Redesigning a minibinder against a sigma factor 70 region 4 protein

The target was the RNA polymerase sigma factor 70 region 4 type 2 domain-containing protein from Prevotellaceae.

Target sequence: MNLTAAIGDTYIEMRSSLLSIFRQVNIPEEECKDLVQEVFVRLLRIDTLHIETIRGITFTIAMRIRTDYLRRRAFLHKLYSNAATADIYDAGYDDTSFDAKEIAEAEREIVGSMTATNRRIYELSRFEEKNYHEIADIMDMSYRAVESRVYRTRMEVRGGIRKLFGT

Starting binder sequence: MWRADIEVIRAADGQSTGPFDAPNSRPTVEFEMEGVELERAAFEVIGAVASEVDSDPTELSRDGNRYTARTEDGDTIIVTVERIDQ

Structure prediction before any mutation:
Amino acid sequence: MNLTAAIGDTYIEMRSSLLSIFRQVNIPEEECKDLVQEVFVRLLRIDTLHIETIRGITFTIAMRIRTDYLRRRAFLHKLYSNAATADIYDAGYDDTSFDAKEIAEAEREIVGSMTATNRRIYELSRFEEKNYHEIADIMDMSYRAVESRVYRTRMEVRGGIRKLFGT
Amino acid sequence: MWRADIEVIRAADGQSTGPFDAPNSRPTVEFEMEGVELERAAFEVIGAVASEVDSDPTELSRDGNRYTARTEDGDTIIVTVERIDQ
């Protein structure tokens, strides 16, 4: 049995269980189908894939994809939250919140301390409102790398602002 | 309840021992789960760590309760899973 046939067998055997792990975290059905397809696209790219470990690798890739999805959803939820529930800078503040100018100045200082690459990605996402595909094209990076760095840089800014203005 | 001790050896640092090699700074992930297989718990942790290091797992091996994954970028993820109470 060649590797391509083994991957096909794995799809038949595991498709239902992979759909289940995405459904368990309330991913819409059409997206669940797309994510299962992505698992197998990534599996097909592995040059060192062995038949003995194919099912374990398939599951582990699915867990990685699910983790990426959940991190992106949590980030987007914070970004698009209504005024009554928060923005990325409002967690833990009462109605005596800090001046928007003070927060903007702190943001600039934290961003200025980033590496040039991370700063540019943050600026494209936060201030120029580029989506991740646009940033990937501009920066000549994969979508995955952009998503990870946007997440990490946003968390760095949030953490730094909380230090300055916390409680 | 289960505990996963995590060690990551980053290819990008060359001979880096990484922050996870320090004895008193080893990351630990705890599970509040019943009836979950050790293998599944280890693979879930490996998937989450693969997301954190931004590199897909491409190879897996197991030695008892110790699971090792190699990633596309050459990182090594080592997860040791044990039951820590009843």

All structures and binding outcomes here were computational predictions, and none was measured.

Round 1. The binder changes were F43Y and L60H. F43, in helix 1, had rested against target G56 and F59, and L60, in strand 3, against target G56 and I57. The pair was predicted to be harmless but no help, so the starting design remained the parent sequence. In a shifted pose, Y43 added contact with target T60, while H60 reached target T53 and hydrogen-bonded to T60. This patch seemed to accept rings with polar groups, though the extra contacts brought no advantage.

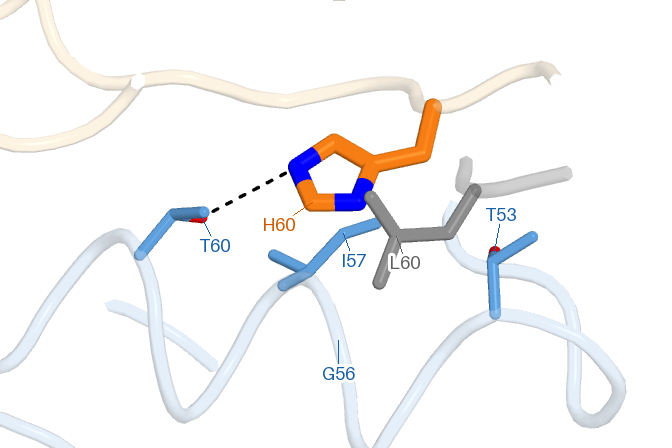
L60H with target T53, G56, I57 and T60, showing the old side chain in gray, the new one in orange and target residues in blue. Only one of the repeated predictions is pictured each time, with dashes for its possible hydrogen bonds; the text counts only contacts that most of the models share.

Round 2. G47A and D56K came next. Binder G47, in helix 1, had grazed target T60, M63, R64 and T67, while the loop residue D56 had formed salt bridges with target R42 and R64. The variant was predicted to bind far worse, and no reliable complex emerged. Lysine beside these arginines probably turned attraction into repulsion, and alanine may have crowded the space that glycine left open.

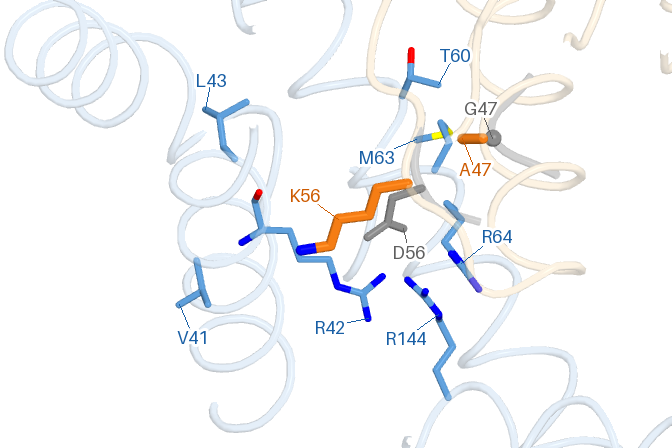
G47A and D56K overlaid on the parent pose, near target R42, T60, M63 and R64.

Round 3. D54Q and D56E altered the binder loop, where D54 had paired with target R64, and D56 with R42 and R64. Together they were predicted to diminish binding. Q54 only brushed R64. E56 kept its salt bridges and touched target I61, but binder P57 lost contact with that residue. The missing charge could have been responsible, as could the longer glutamate disturbing its neighbor.

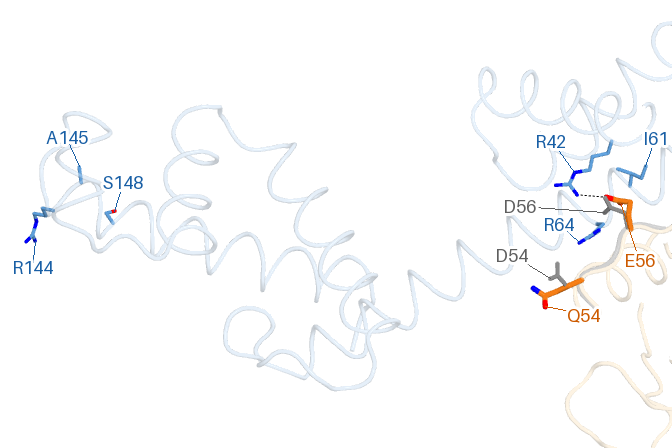
D54Q and D56E beside target R42, I61 and R64.

Round 4. G47S and A50P both fell in the binder's helix 1, where G47 had lain lightly against the target around T60 and M63, and A50 against target R64. The variant underperformed badly in silico and had no dependable pose. Proline lacks the backbone NH needed for helical hydrogen bonding, and serine takes more room than glycine, so either might have spoiled the fit.

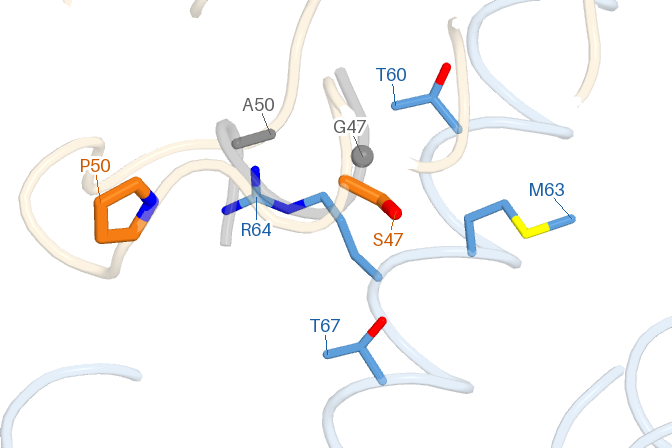
G47S and A50P with target T60, M63, R64 and T67.

Round 5. A50E and E52Q moved a negative charge along the binder helix. A50 had touched target R64, and E52 had only skimmed target R71. The changes were predicted to destabilize the complex severely, leaving its arrangement uncertain. Although an acid near arginine looks attractive, position 50 may have lacked room for glutamate. Losing the charge at position 52 could also have mattered.

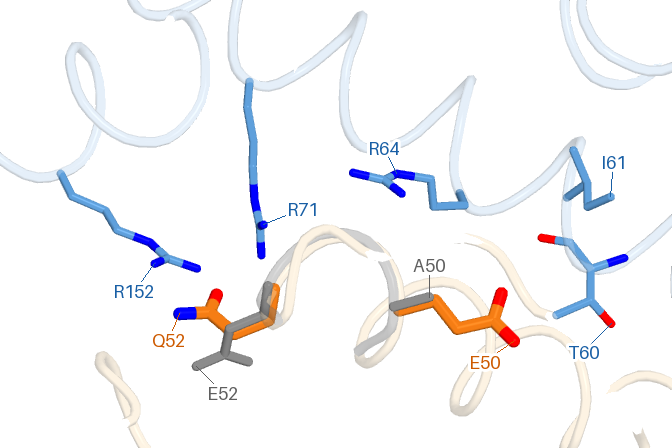
A50E and E52Q overlaid on the parent pose, near target R64 and R71.

Round 6. F43M and D56Q replaced the binder's ring against target G56 and F59 and its acid between target R42 and R64. This variant was predicted to bind worse. M43 touched target F59 and T60 but left G56. Q56 met target I61 and offered R64 a hydrogen bond in place of the salt bridges, while binder P57 came away from target T60 and I61. Weaker charge pairing and looser packing were both plausible causes.

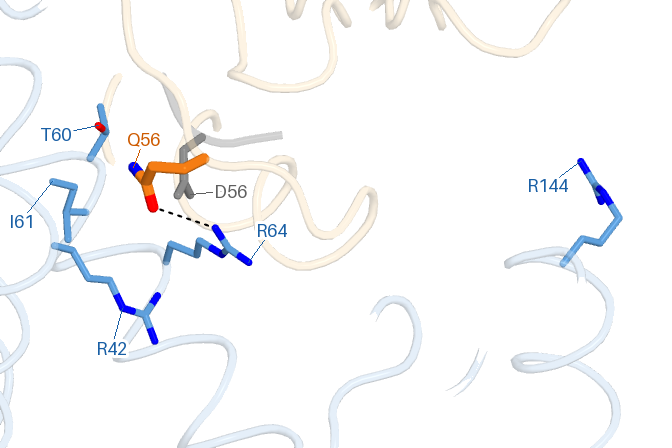
D56Q among target R42, T60, I61 and R64.

Round 7. F43N was combined with S51K. Binder F43 had covered target G56 and F59, while S51, in helix 1, had sat against target T67 and hydrogen-bonded to D68 and R71. The combination was predicted to be very harmful, and the binder could not be placed reliably. Asparagine likely gave up nonpolar packing, while lysine brought bulk and positive charge close to target arginines.

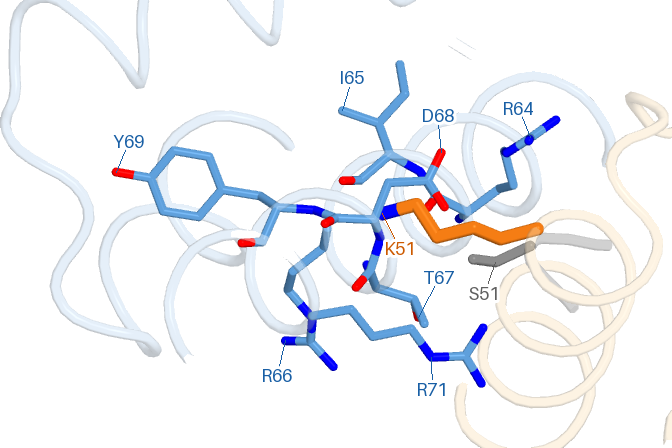
S51K overlaid on the parent pose, near target R64, T67, D68 and R71.

Round 8. The changes were A48T and L60K. Binder A48 had made glancing contact with target T67 and R71, and L60 had nestled against target G56 and I57. Binding was predicted to diminish sharply, with no trustworthy pose. Lysine may have placed a charge in a largely nonpolar patch, and branched threonine suits a helix less well than alanine.

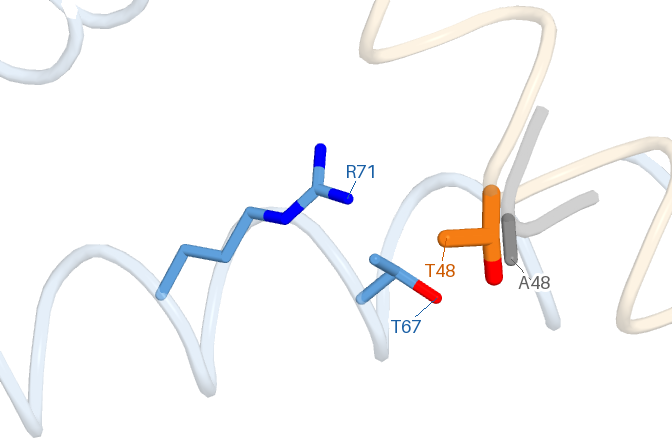
A48T overlaid on the parent pose, beside target T67 and R71.

Round 9. S51K returned, now with E52G. Binder S51 had hydrogen-bonded to target D68 and R71, and E52 had sat at the edge of R71. The variant was predicted to bind much worse, again without a credible complex. The resemblance to round 7 cast suspicion on lysine, although glycine could also have loosened the helix.

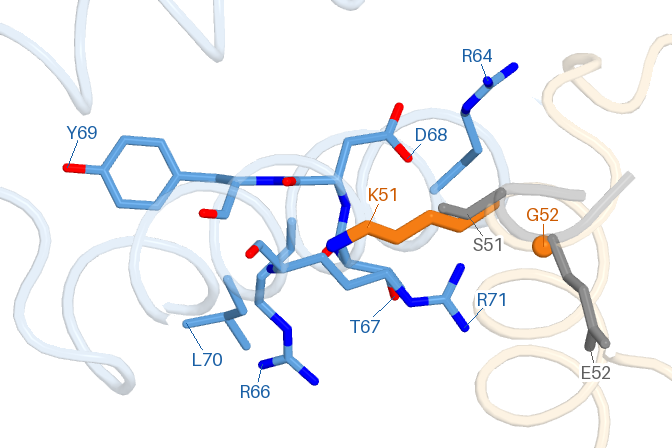
S51K and E52G overlaid on the parent pose, near target T67, D68 and R71.

Round 10. A50P was paired with E59I. Binder A50 had leaned on target R64, and E59, in strand 3, had made faint contact with target T48 and I57. The pair was predicted to destabilize the complex greatly, and no convincing pose was found. As in round 4, a proline distorting the helix was the likely cause, though it was never tested alone.

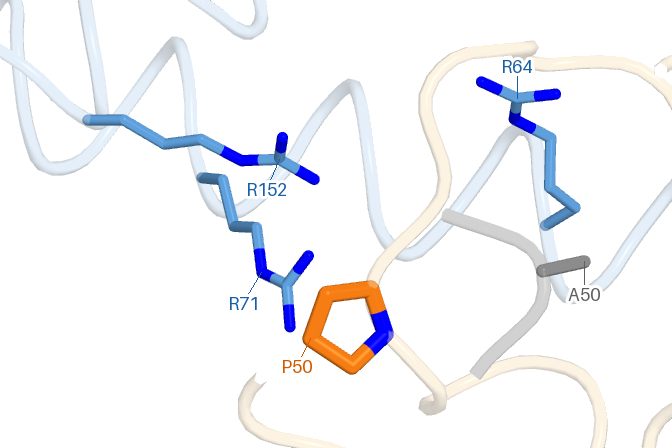
A50P overlaid on the parent pose, near target R64 and R71.

Round 11. T17Y changed a binder loop and P27R changed strand 2, at positions that had no consistent contact with the target. The variant outperformed the parent sequence in silico and replaced it, so both changes were carried forward. Neither new side chain touched the target steadily, leaving the gain unexplained by contacts. An effect on the binder's own fold was one possibility.

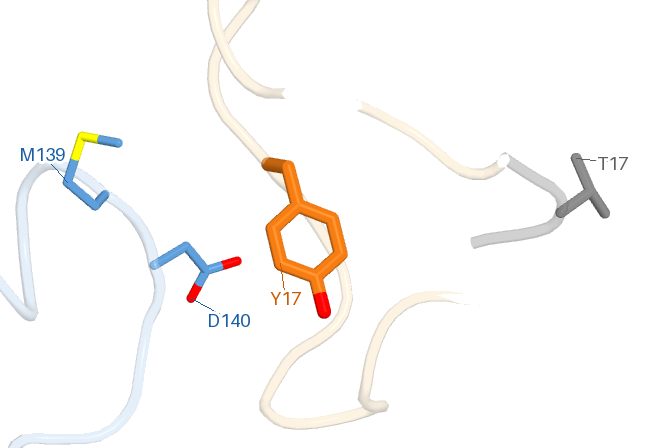
T17Y near target M139 and D140, with the old binder overlaid on the new pose.

Round 12. S51A and D56E were made on the new parent sequence. Binder S51 had hydrogen-bonded to target D68 and R71, and D56 had paired with target R42 and R64. The changes were predicted to be harmful. A51 lay against target R64 and T67 without the hydrogen bonds. E56 retained its salt bridges but, as in round 3, touched target I61 while binder P57 lost it. Both the serine's hydroxyl and the aspartate's short reach may therefore have been useful.

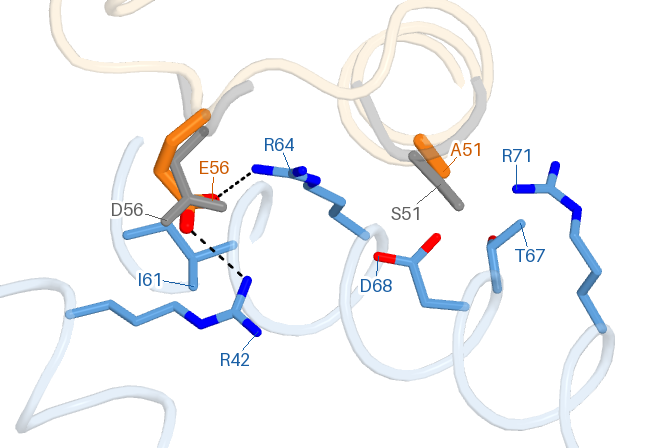
S51A and D56E with target R42, I61, R64, T67, D68 and R71.

Round 13. E44D and V53I were conservative changes in helix 1. Binder E44 had touched target M63 and formed a salt bridge with R66, whereas V53 had no regular target partner. The variant was predicted to bind worse. D44 kept the same interactions and I53 gained none, so the contacts did not account for the loss. Aspartate's weaker preference for helices may have contributed.

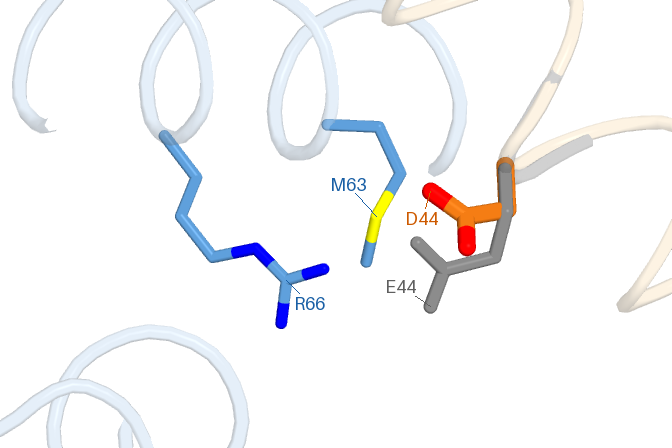
E44D beside target M63 and R66.

Round 14. D56L was tried with E59D. Binder D56 had bridged target R42 and R64, while E59 had grazed target T48 and I57. The pair was predicted to diminish binding steeply. The pose moved, and L56 touched target R42 and I61 with no salt bridges, while D59 brushed target H50, T53 and I57. Binder P57 again lost target I61. New contacts elsewhere apparently could not make up for removing the acid between the arginines.

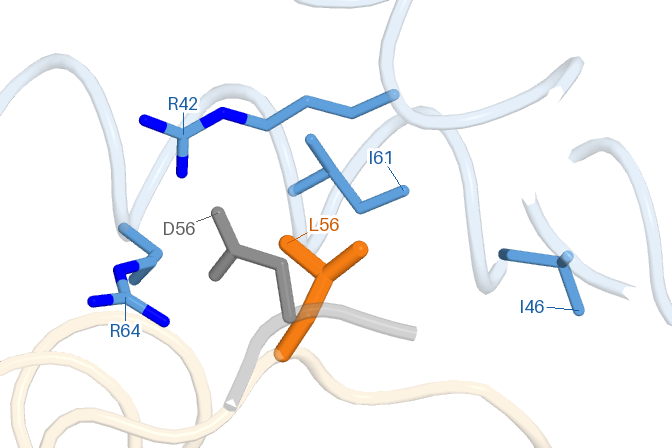
D56L among target R42, I46, I61 and R64.

Round 15. S16D and G47P followed. Binder S16 lay in a loop without steady target contact, and G47 had skimmed target T60, M63 and R64. The variant fell far below the parent sequence in silico, with no reliable pose. Proline probably disrupted the helix. Alanine and serine had fared similarly, suggesting little room at position 47, though each came with another change.

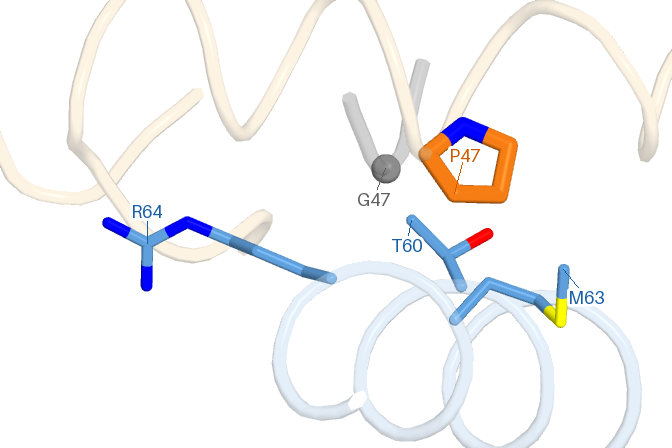
G47P with target T60, M63 and R64.

Round 16. R40M was combined with E59D. Binder R40, in helix 1, had rested on target F59 with its positive charge close to target R66, and E59 had lightly touched target T48 and I57. The pair was predicted to boost binding, and both changes entered the parent sequence. M40 kept the F59 contact without the like charge, and in the shifted pose binder E39 gained a salt bridge with target R55. D59 only grazed target H50, T53 and I57. Relief of repulsion was a reasonable explanation, but neither change was isolated. The presence of E59D here also pointed to D56L as the likelier problem in round 14.

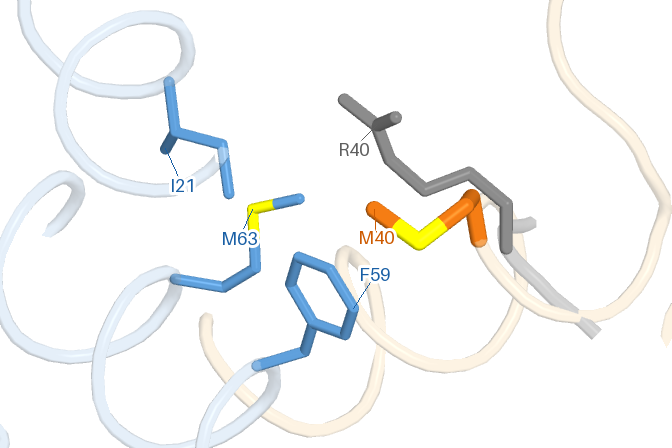
R40M near target I21, F59 and M63.

Round 17. F43L and L60V shrank binder side chains that had covered target G56, F59 and T60, and target G56 and I57, respectively. The variant was predicted to bind far worse. L43 retained only G56 and V60 only I57. The pose shifted, forming contacts with target S148 and R152 but breaking the link from binder E39 to target R55. The smaller residues probably left the nonpolar patch underfilled.

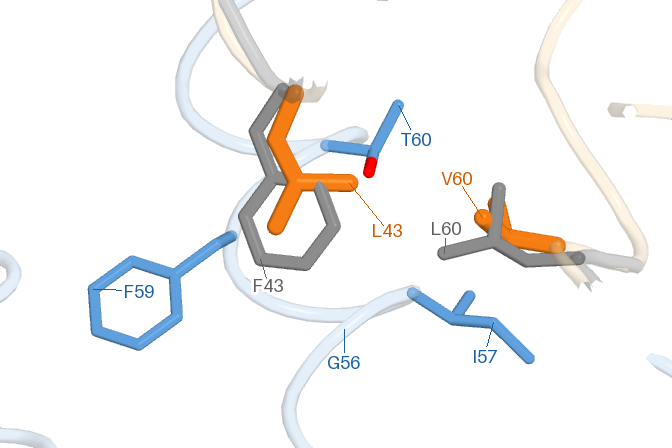
F43L and L60V with target G56, I57, F59 and T60, the old binder overlaid on the new pose.

Round 18. A22S and D54W changed binder loops. A22 had no steady target contact, and D54 had paired with target R64. The predicted effect on binding was roughly neutral, and the parent sequence was retained. S22 still had no partner, but in a shifted pose W54 lay against target V157 and R158, and binder Y17 met target Y151. This packing may have offset the lost salt bridge.

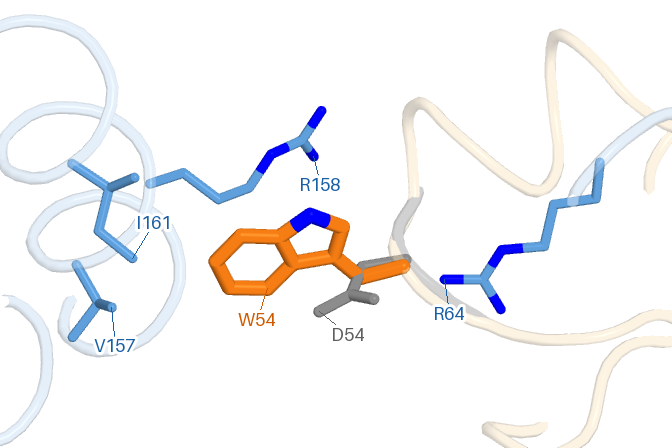
D54W with target R64, V157, R158 and I161, the old binder overlaid on the new pose.

The best design came from round 16 and carried T17Y, P27R, R40M and E59D. It was predicted to bind far better than the starting design, with a confidently modelled interface.

Final binder sequence: MWRADIEVIRAADGQSYGPFDAPNSRRTVEFEMEGVELEMAAFEVIGAVASEVDSDPTDLSRDGNRYTARTEDGDTIIVTVERIDQ

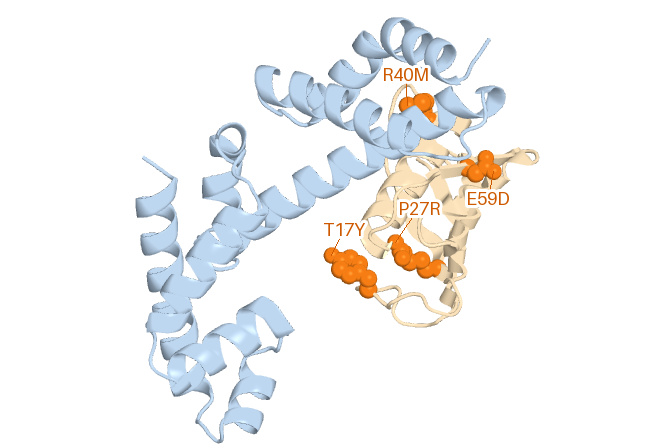
The final complex, with the target in pale blue, the binder in pale orange and side chains that differ from the start as orange spheres.

The predictions favored a binder that covered the target's patch at G56, I57, F59, T60 and I61 and met the surrounding arginines with acids. On the binder, that meant an aromatic ring at 43, a side chain such as leucine at 60 and uncharged methionine at 40, supported by I46, P57 and T58. Aspartate at 56, facing target R42 and R64, was the clearest preference, since every variant replacing it was predicted to bind worse. Binder E39, E44 and E52 paired with target R55, R66 and R71, respectively, while D54, also facing R64, appeared more replaceable.

Along the binder helix, the predictions favored small residues: glycine at 47, alanine at 50 and serine at 51, whose hydroxyl reached target D68 and R71. They argued against proline in that helix, positive charge near the target's arginines, and smaller side chains at 43 and 60. Because changes always came in pairs, each of these preferences remained an inference.